User: The target is a bacterial glutaredoxin: MNPSDQTHSPGADPFDDGVDVLLVTSRACHLCEQAKDVLERLSGDYPLTWREVDMASSEGSAIVRSSRARFPPMIVVAGQFYGYGRLSEKKLRKDLERLMKET

The starting binder is a nanobody: DVQLVESGGGLVQAGGSLRLSCAASGFTFSSYLMYWGRQAPGKGREWVSGINKDGGSTYYADSVKGRFTISRDNAKNTLYLQMNNLKPEDTALYYCARARQGRSGKNYWGQGTQVTVSS

Co-folded model of the target and the binder:
Amino acid sequence: MNPSDQTHSPGADPFDDGVDVLLVTSRACHLCEQAKDVLERLSGDYPLTWREVDMASSEGSAIVRSSRARFPPMIVVAGQFYGYGRLSEKKLRKDLERLMKET
Amino acid sequence: DVQLVESGGGLVQAGGSLRLSCAASGFTFSSYLMYWGRQAPGKGREWVSGINKDGGSTYYADSVKGRFTISRDNAKNTLYLQMNNLKPEDTALYYCARARQGRSGKNYWGQGTQVTVSS
């Protein structure tokens, strides 16, 4: 039997669970590119993954409708709407540091 | 292809020491957070220790603090775990892992190296 194939208990492991970020974007969006750059830099220092969906997609449009966002990108962190437009590297870094300490 | 190959496991008496190594290839090692995990027989996976990309910050599970030291050598693409004052409860398959980072990133794990601590 291969132990690595067994289901393990959900843990408070900050490295194994990580932080998932969803970025809702549009074409020709300078703030979207700025947000991607921020996420790439932070993913070098924290166990942070991110993915992108188009505003017109099923998933993206649902987020647009449920938020008060006025323009892309919309940023969702760990399943919760985080903000829109310009993504602050300093603010997100502080929030990630807090999450790493609390877990 | 991401490859993580652990070595250095074995049988050791309680109170002894072992040093685990993990050889990494197929990615830019110095750009990733790395960690060690372990899985004891009949238990789920347990996170043991993590390290940031340049080695400046290290993190430990409470069960190993003061006994284990994680380190990395980015020039050799190698992650290490120095395990001192080993206890029978440290018996497990120890695996090296690359943390979830970046665009659509996911964890990658090695096959592990067995550590068995006899009383």
């Amino acid at each position: 039997m291969n132990p690595s194939d067994q289901t393990h208990s959900p843990g408070a492991d900050p490295f194994d669970d990580g932080v998932d970020v969803l970025l809702v974007t549009s074409r020709a969006c300078h703030l979207c590119e700025q947000a991607k750059d921020v996420l790439e830099r932070l993913s070098g220092d924290y166990p942070l993954t991110w993915r992108e969906v188009d505003m017109a997609s099923s998933e993206g449009s649902a987020i647009v409708r449920s938020s008060r966002a006025r323009f892309p990108p919309m940023i969702v962190v760990a399943g919760q709407f985080y903000g829109y437009g310009r993504l602050s590297e300093k603010k997100l870094r502080k929030d990630l540091e807090r999450l790493m300490k609390e877990t | 292809d991401v490859q993580l190959v652990e070595s250095g496991g074995g049988l050791v008496q309680a109170g002894g020491s072992l040093r685990l190594s993990c050889a990494a290839s197929g990615f830019t090692f110095s750009s990733y957070l790395m960690y060690w995990g372990r899985q004891a027989p009949g238990k789920g996976r347990e996170w043991v220790s993590g390290i940031n990309k340049d080695g400046g910050s290290t993190y430990y599970a409470d069960s190993v603090k003061g006994r284990f030291t994680i380190s990395r050598d980015n020039a050799k693409n190698t992650l290490y775990l120095q395990m001192n004052n080993l206890k029978p409860e440290d018996t497990a398959l120890y695996y090296c892992a690359r943390a979830r980072q970046g665009r659509s990133g996911k964890n990658y794990w090695g096959q592990g190296t067995q550590v068995t601590v006899s009383s």

Where do they meet?

Expert: The nanobody covers the target's loops around Phe15 and Gly44 and its strand from Leu48 to Glu52, an area rich in acidic residues. All structures and binding outcomes here are computational estimates, with nothing measured. Numbering is sequential along each chain and follows no antibody scheme.

User: In the binder's CDR3, Gly102 makes backbone hydrogen bonds with target Leu48 and Trp50. What does G102F do?

Expert: Predicted binding is reduced, so the start remains the working design. The mutant has no reliable placement, probably because a backbone lying so close to the target strand leaves little room for a ring.

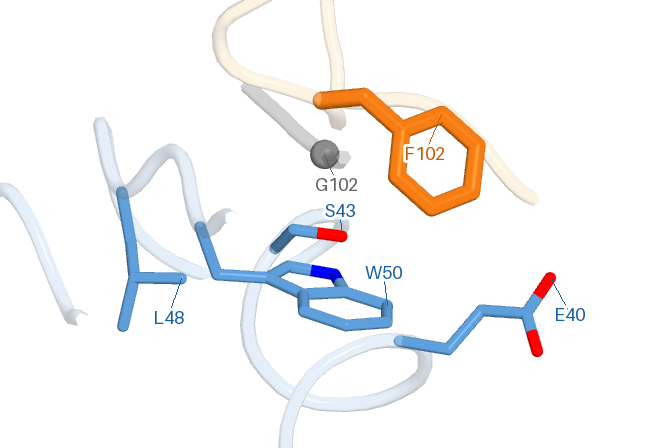
G102F near target Glu40, Ser43, Leu48 and Trp50, with the old side chain gray, the new one orange and target residues blue. Dashes in these pictures mark polar contacts in a single prediction; only those that persist from model to model count as bonds in the text.

User: What about G102W with K53V? Lys53, in CDR2, touches target Gly44 and forms a salt bridge with Asp45.

Expert: The modelled interface deteriorates sharply, leaving no convincing arrangement. Tryptophan may crowd the strand while valine forfeits a charge pair, but their effects cannot be separated.

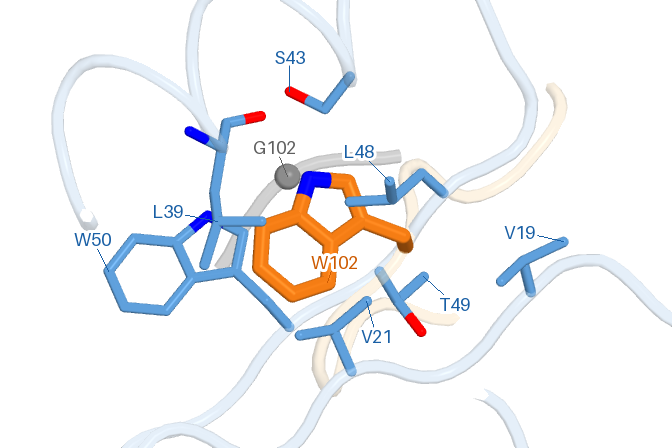
G102W laid onto the earlier pose, near target Leu48, Thr49 and Trp50.

User: Tyr59 in CDR2 rests against target Phe15. How does Y59S fare?

Expert: The swap is computed to be unfavorable. Its new contacts are uncertain, though serine is probably too small to replace the aromatic packing.

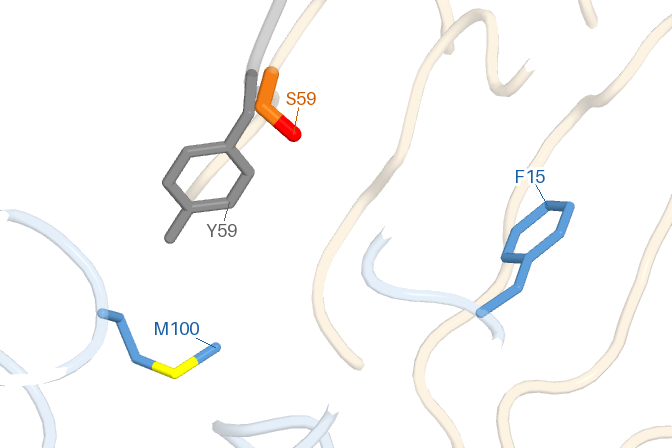
Y59S beside target Phe15 and Met100.

User: And R100E? In CDR3, Arg100 pairs with target Asp20, hydrogen-bonds to the Asp17 backbone and touches Thr49.

Expert: Predicted binding is greatly reduced, and no dependable pose emerges. A negative charge among the target's aspartates likely turns attraction into repulsion.

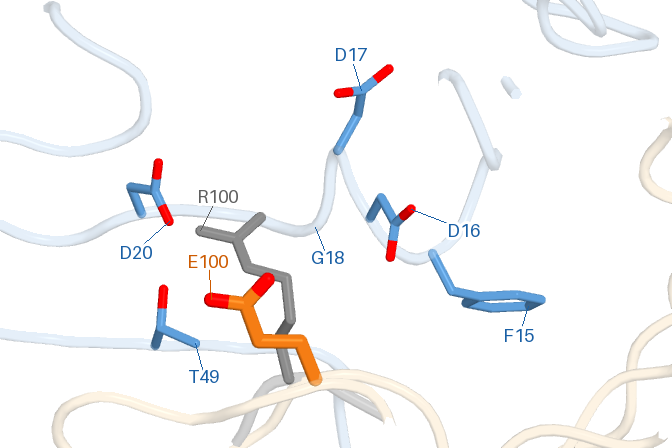
R100E with target Asp16, Asp17, Asp20 and Thr49.

User: Gly50 and Ile51 in CDR2 only graze target Phe15. What happens with G50L and I51L?

Expert: The modelled interface deteriorates, and the binder's position becomes unclear. Such faint contacts don't explain the result, although the leucines might disturb the nanobody's own packing.

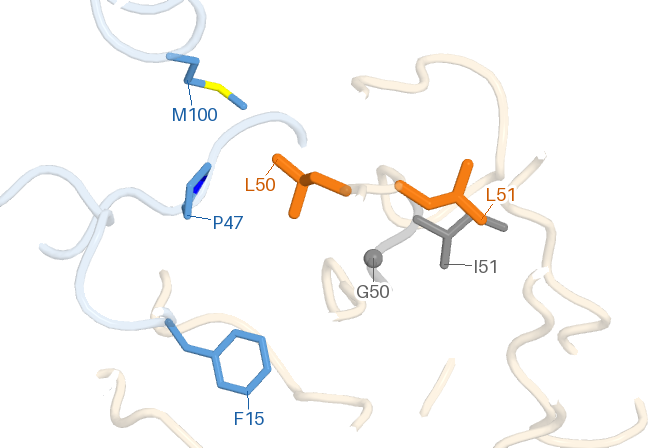
G50L and I51L near target Phe15, Pro47 and Met100.

User: Asn107 in CDR3 brushes target Phe15 and Asp16. What does N107G do?

Expert: Predicted binding is improved, and this mutant becomes the working design. Gly107 has no lasting target contact, and binder Arg103 now lies near the like-charged target Lys36, so the contacts don't explain the gain. Glycine may let the loop bend more comfortably.

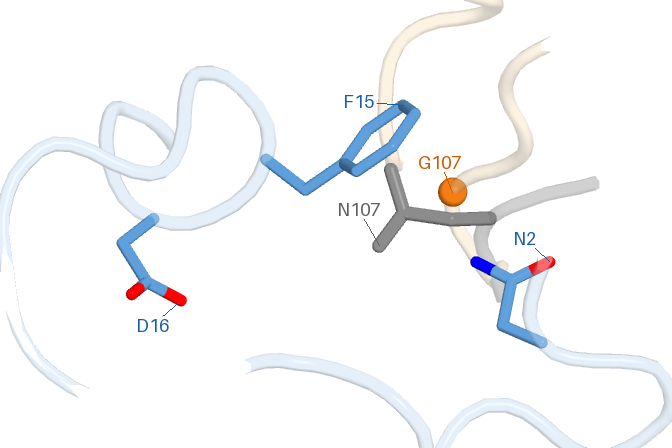
N107G near target Asn2, Phe15 and Asp16.

User: How about R103I with S104G? Binder Arg103 lies against target Trp50, pairs with Glu52 and has a backbone hydrogen bond to Glu40. Binder Ser104 bonds backbone to backbone with that same tryptophan.

Expert: Together they are computed to be strongly unfavorable, with no trustworthy pose. Isoleucine cannot keep the salt bridge, and glycine may loosen the strand pairing; either could contribute.

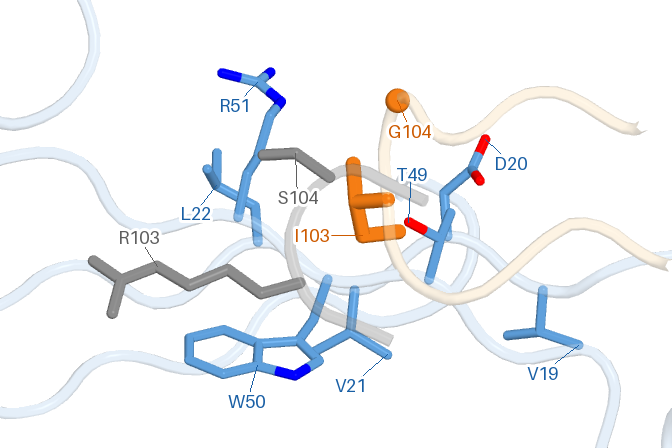
R103I and S104G laid onto the earlier pose, near target Thr49, Trp50 and Arg51.

User: Binder Arg100 now pairs with target Asp20 and bonds to the Leu48 backbone, while binder Gln101 bonds to the backbone of target Ser43. What of R100L with Q101T?

Expert: Predicted binding is reduced. In a shifted pose, Leu100 contacts target Asp16, while Thr101 keeps the bond to target Ser43 and touches Pro47. New hydrogen bonds to target Asp13 and Asp45 apparently fail to offset the lost salt bridge and the lost bonds from binder Gly102 and Gly105 to target Thr49.

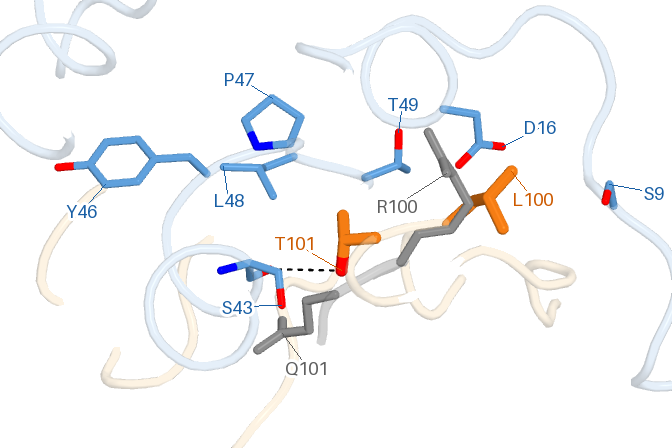
R100L and Q101T among target Asp16, Ser43, Pro47 and Thr49.

User: What about G102M with Y108W? Binder Gly102 bonds to target Leu48, Thr49 and Trp50, and Tyr108 in CDR3 touches target Asn2.

Expert: The modelled interface deteriorates severely and has no clear geometry. Even flexible methionine may be too large beside the strand, though the tryptophan could share the blame.

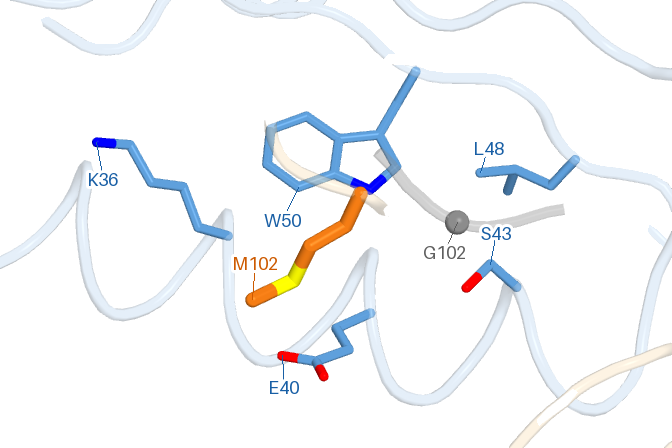
G102M near target Glu40, Ser43, Leu48 and Trp50.

User: And G102L with G105A? Both binder glycines hydrogen-bond to target Thr49 through their backbones.

Expert: This pair is computed to be highly unfavorable. The binder cannot be placed reliably, perhaps because added side chains hold CDR3 away from the strand.

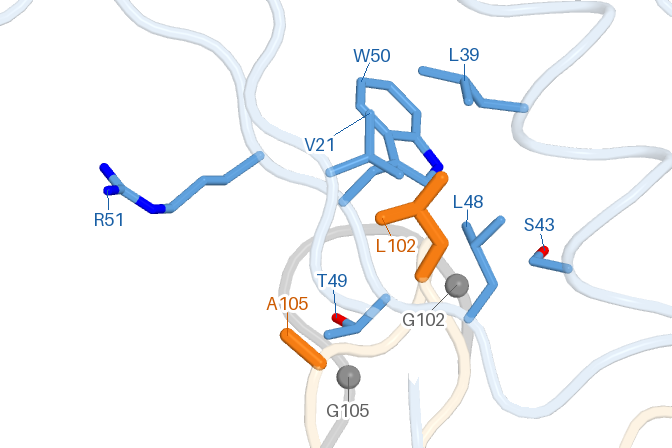
G102L and G105A laid onto the earlier pose, along target Leu48 to Arg51.

User: G102A with Y108A replaces the strand-bound glycine and the tyrosine touching target Asn2. What follows?

Expert: Predicted binding is greatly reduced, again without a settled pose. Even a methyl group may be too much at binder position 102, but losing the tyrosine ring could also matter.

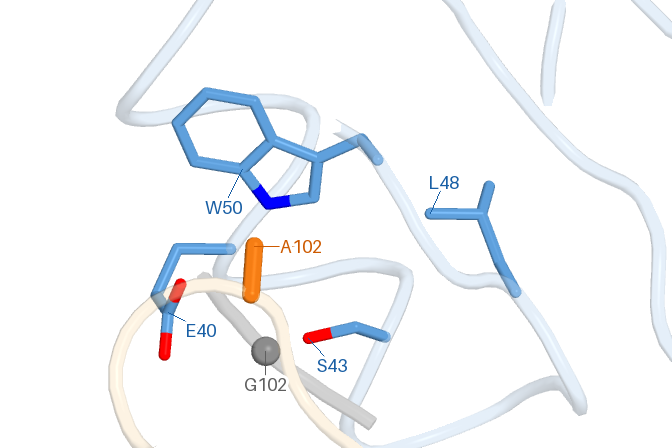
G102A beside target Glu40, Ser43, Leu48 and Trp50.

User: How does R100E behave with Gly107 in the binder, where the arginine contacts target Asp20 and Leu48?

Expert: Once more the modelled interface deteriorates sharply, and placement is uncertain. The same result in both backgrounds supports repulsion by the target's acidic patch.

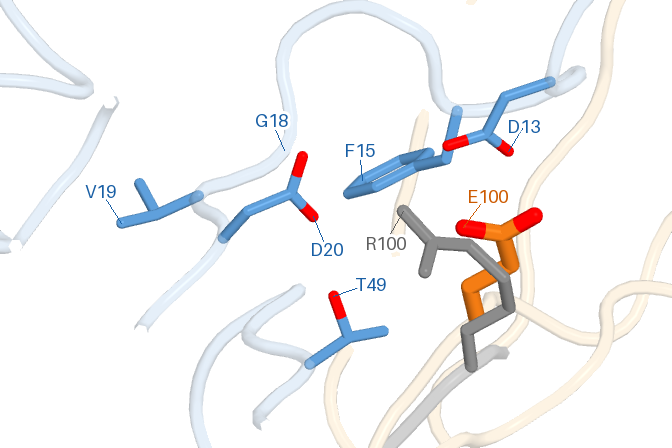
R100E near target Asp13, Phe15, Asp20 and Thr49.

User: What about R98L with S104M? In CDR3, Arg98 has no persistent target contact, and Ser104 pairs with the backbone of target Trp50.

Expert: Predicted binding is essentially unchanged, so the working design stays. Neither new residue holds a target contact, and the pose shifts. CDR3 loses bonds to target Ser43, Leu48 and Thr49, while CDR2 gains bonds to target Asp45 and Arg41, which may compensate.

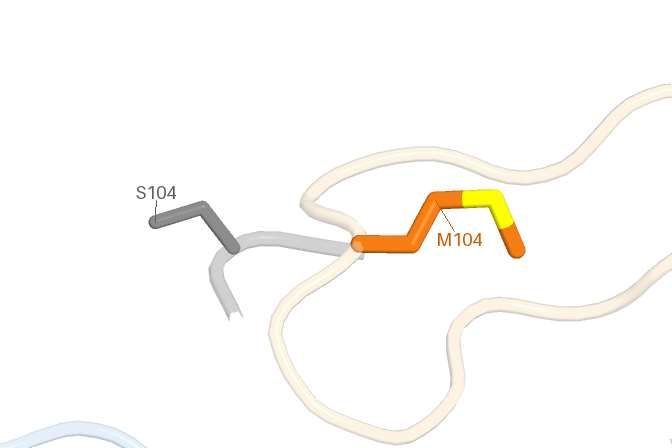
S104M with the old binder laid onto the new pose and no target residue close enough to draw.

User: In CDR1, Leu33 sits against target Asp45 and Tyr46, and binder Tyr35 just reaches target Pro47. What do L33Y and Y35K do?

Expert: The modelled interface improves greatly, and both swaps join the working design. The binder shifts, with its Tyr33 hydrogen-bonding to target Asp17 and lying against Gly44, Tyr46, Pro47 and Met100. Binder Lys35 forms a salt bridge with target Asp17, touches Phe15 and bonds to its backbone. A broader ring and a complementary charge plausibly outweigh the bonds that CDR3 gives up, though this pair alone cannot apportion the credit.

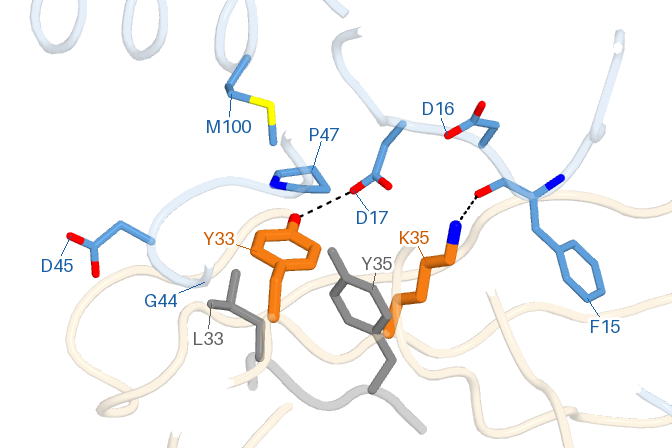
L33Y and Y35K with target Phe15, Asp17, Gly44, Pro47 and Met100.

User: What of K35Y with Q101N? The lysine pairs with target Asp17, and the glutamine now touches target Ser43 and bonds to the Gly44 backbone.

Expert: The mutant is computed to be unfavorable. Binder Asn101 keeps the glutamine's contacts. Binder Tyr35 touches target Phe15 and bonds to Asp13, but target Asp17 loses both the salt bridge and its bond to binder Tyr33. That suggests the missing lysine is the main cost.

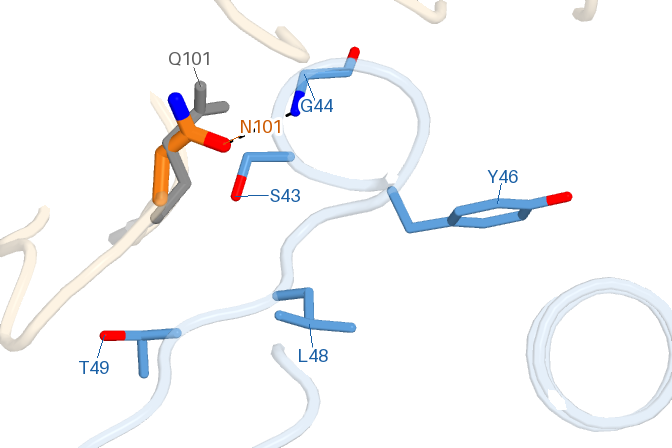
Q101N near target Ser43, Gly44 and Tyr46.

User: And Y33A with R103E? Binder Tyr33 spans target Pro47 and Met100, while binder Arg103 pairs with target Glu52.

Expert: Predicted binding is heavily reduced, with no credible pose. Alanine removes the ring's packing surface and glutamate likely repels target Glu52, so both are suspects.

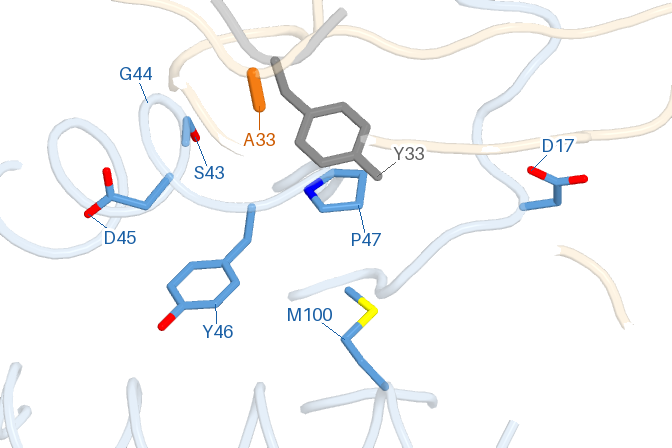
Y33A among target Asp17, Gly44, Tyr46, Pro47 and Met100.

User: Y33D with G107E changes that same tyrosine and a binder glycine lacking stable target contacts. How does it fare?

Expert: It is computed to be very unfavorable, and its contacts cannot be assigned. Besides losing the ring, it adds negative charges facing an acidic surface and may restrict CDR3's bending.

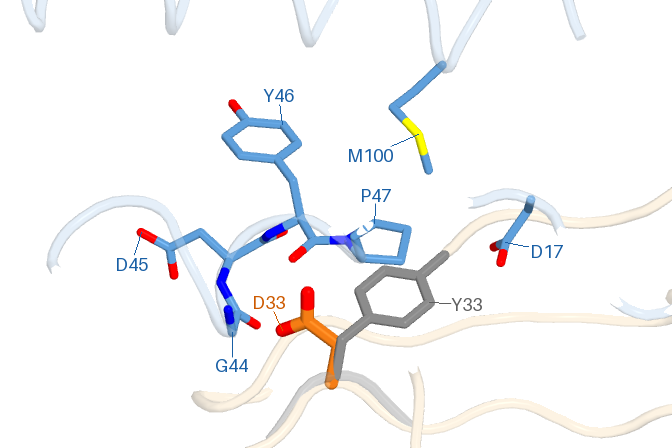
Y33D laid onto the earlier pose, near target Asp17, Asp45 and Pro47.

User: What about Y32H with S104D? Tyr32 in CDR1 skims target Gly44, and binder Ser104 retains its backbone bond to target Trp50.

Expert: Predicted binding is about unchanged, and neither swap is kept. Both new residues preserve those contacts, which fits position 104 acting through its backbone. Binder Tyr33 loses its hydrogen bond to target Asp17, so that bond may be dispensable.

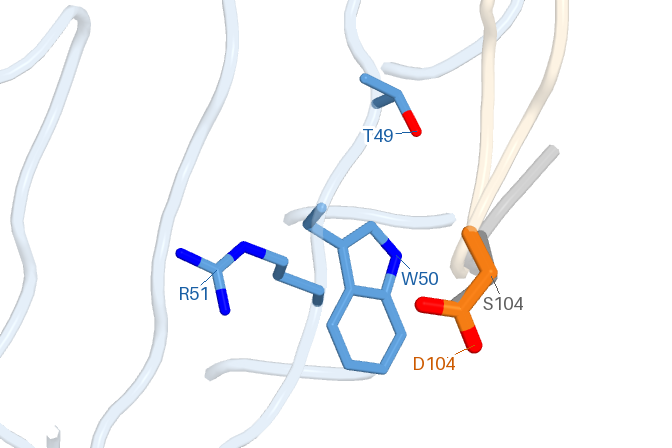
S104D beside target Thr49, Trp50 and Arg51.

User: Binder Tyr59 now bonds to target Glu97 and touches Met100, while binder Arg100 pairs with target Asp16 and Asp20. What do Y59A and R100K do?

Expert: The modelled interface deteriorates. Ala59 loses touch with the target, and Lys100 keeps the salt bridge to target Asp20 but merely touches Asp16 and Thr49. Binder Tyr33 also loses its contact with target Met100 and its bond to Asp17. These losses apparently outweigh a salt bridge gained between binder Lys53 and target Asp45.

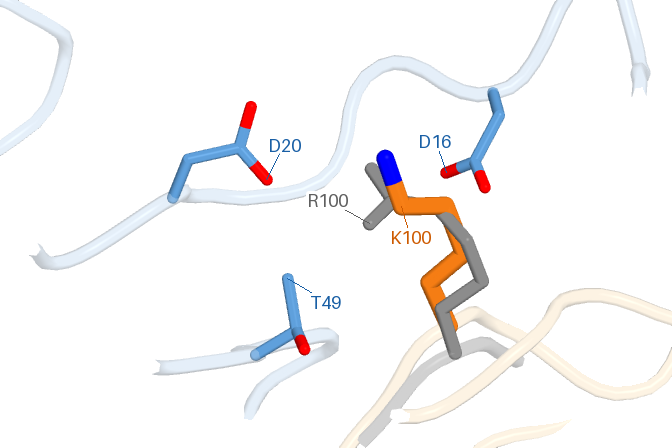
R100K with target Asp16, Asp20 and Thr49.

User: Which design ranks best overall?

Expert: The one carrying L33Y, Y35K and N107G. Its predicted binding is greatly improved over the start, with moderate confidence in the modelled interface.

Its sequence is: DVQLVESGGGLVQAGGSLRLSCAASGFTFSSYYMKWGRQAPGKGREWVSGINKDGGSTYYADSVKGRFTISRDNAKNTLYLQMNNLKPEDTALYYCARARQGRSGKGYWGQGTQVTVSS

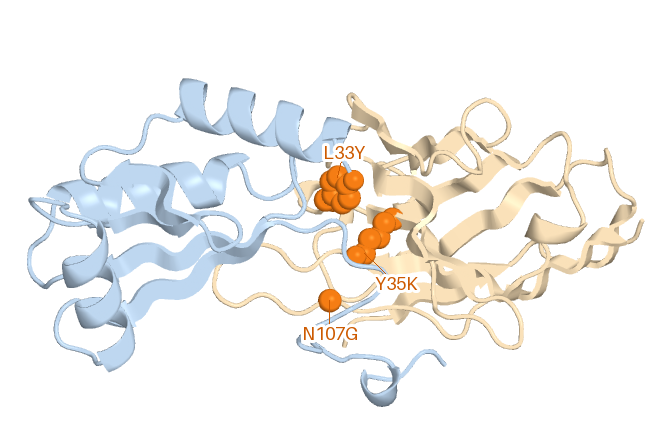
The whole final complex, with the target pale blue, the binder pale orange and the side chains that differ from the start as orange spheres.

User: What does this target want from a binder?

Expert: The predictions favor a CDR3 whose backbone pairs closely with target Leu48 to Trp50, with glycine at binder position 102. They also favor glycine at 107, possibly for loop shape.

Around that pairing they favor positive side chains: binder Lys35 for target Asp17, binder Arg100 for target Asp16 and Asp20, and binder Arg103 for target Glu52. Tyrosines at binder positions 33 and 59 supply broad packing around target Pro47 and Met100. Several of these preferences rest on paired swaps, so their individual weights are uncertain.

Binder positions 32, 98 and 104 appear more tolerant. The changes to avoid, as modelled, are adding a side chain at 102, shrinking the rings at 33 or 59, and placing acidic residues at 33, 100 or 103.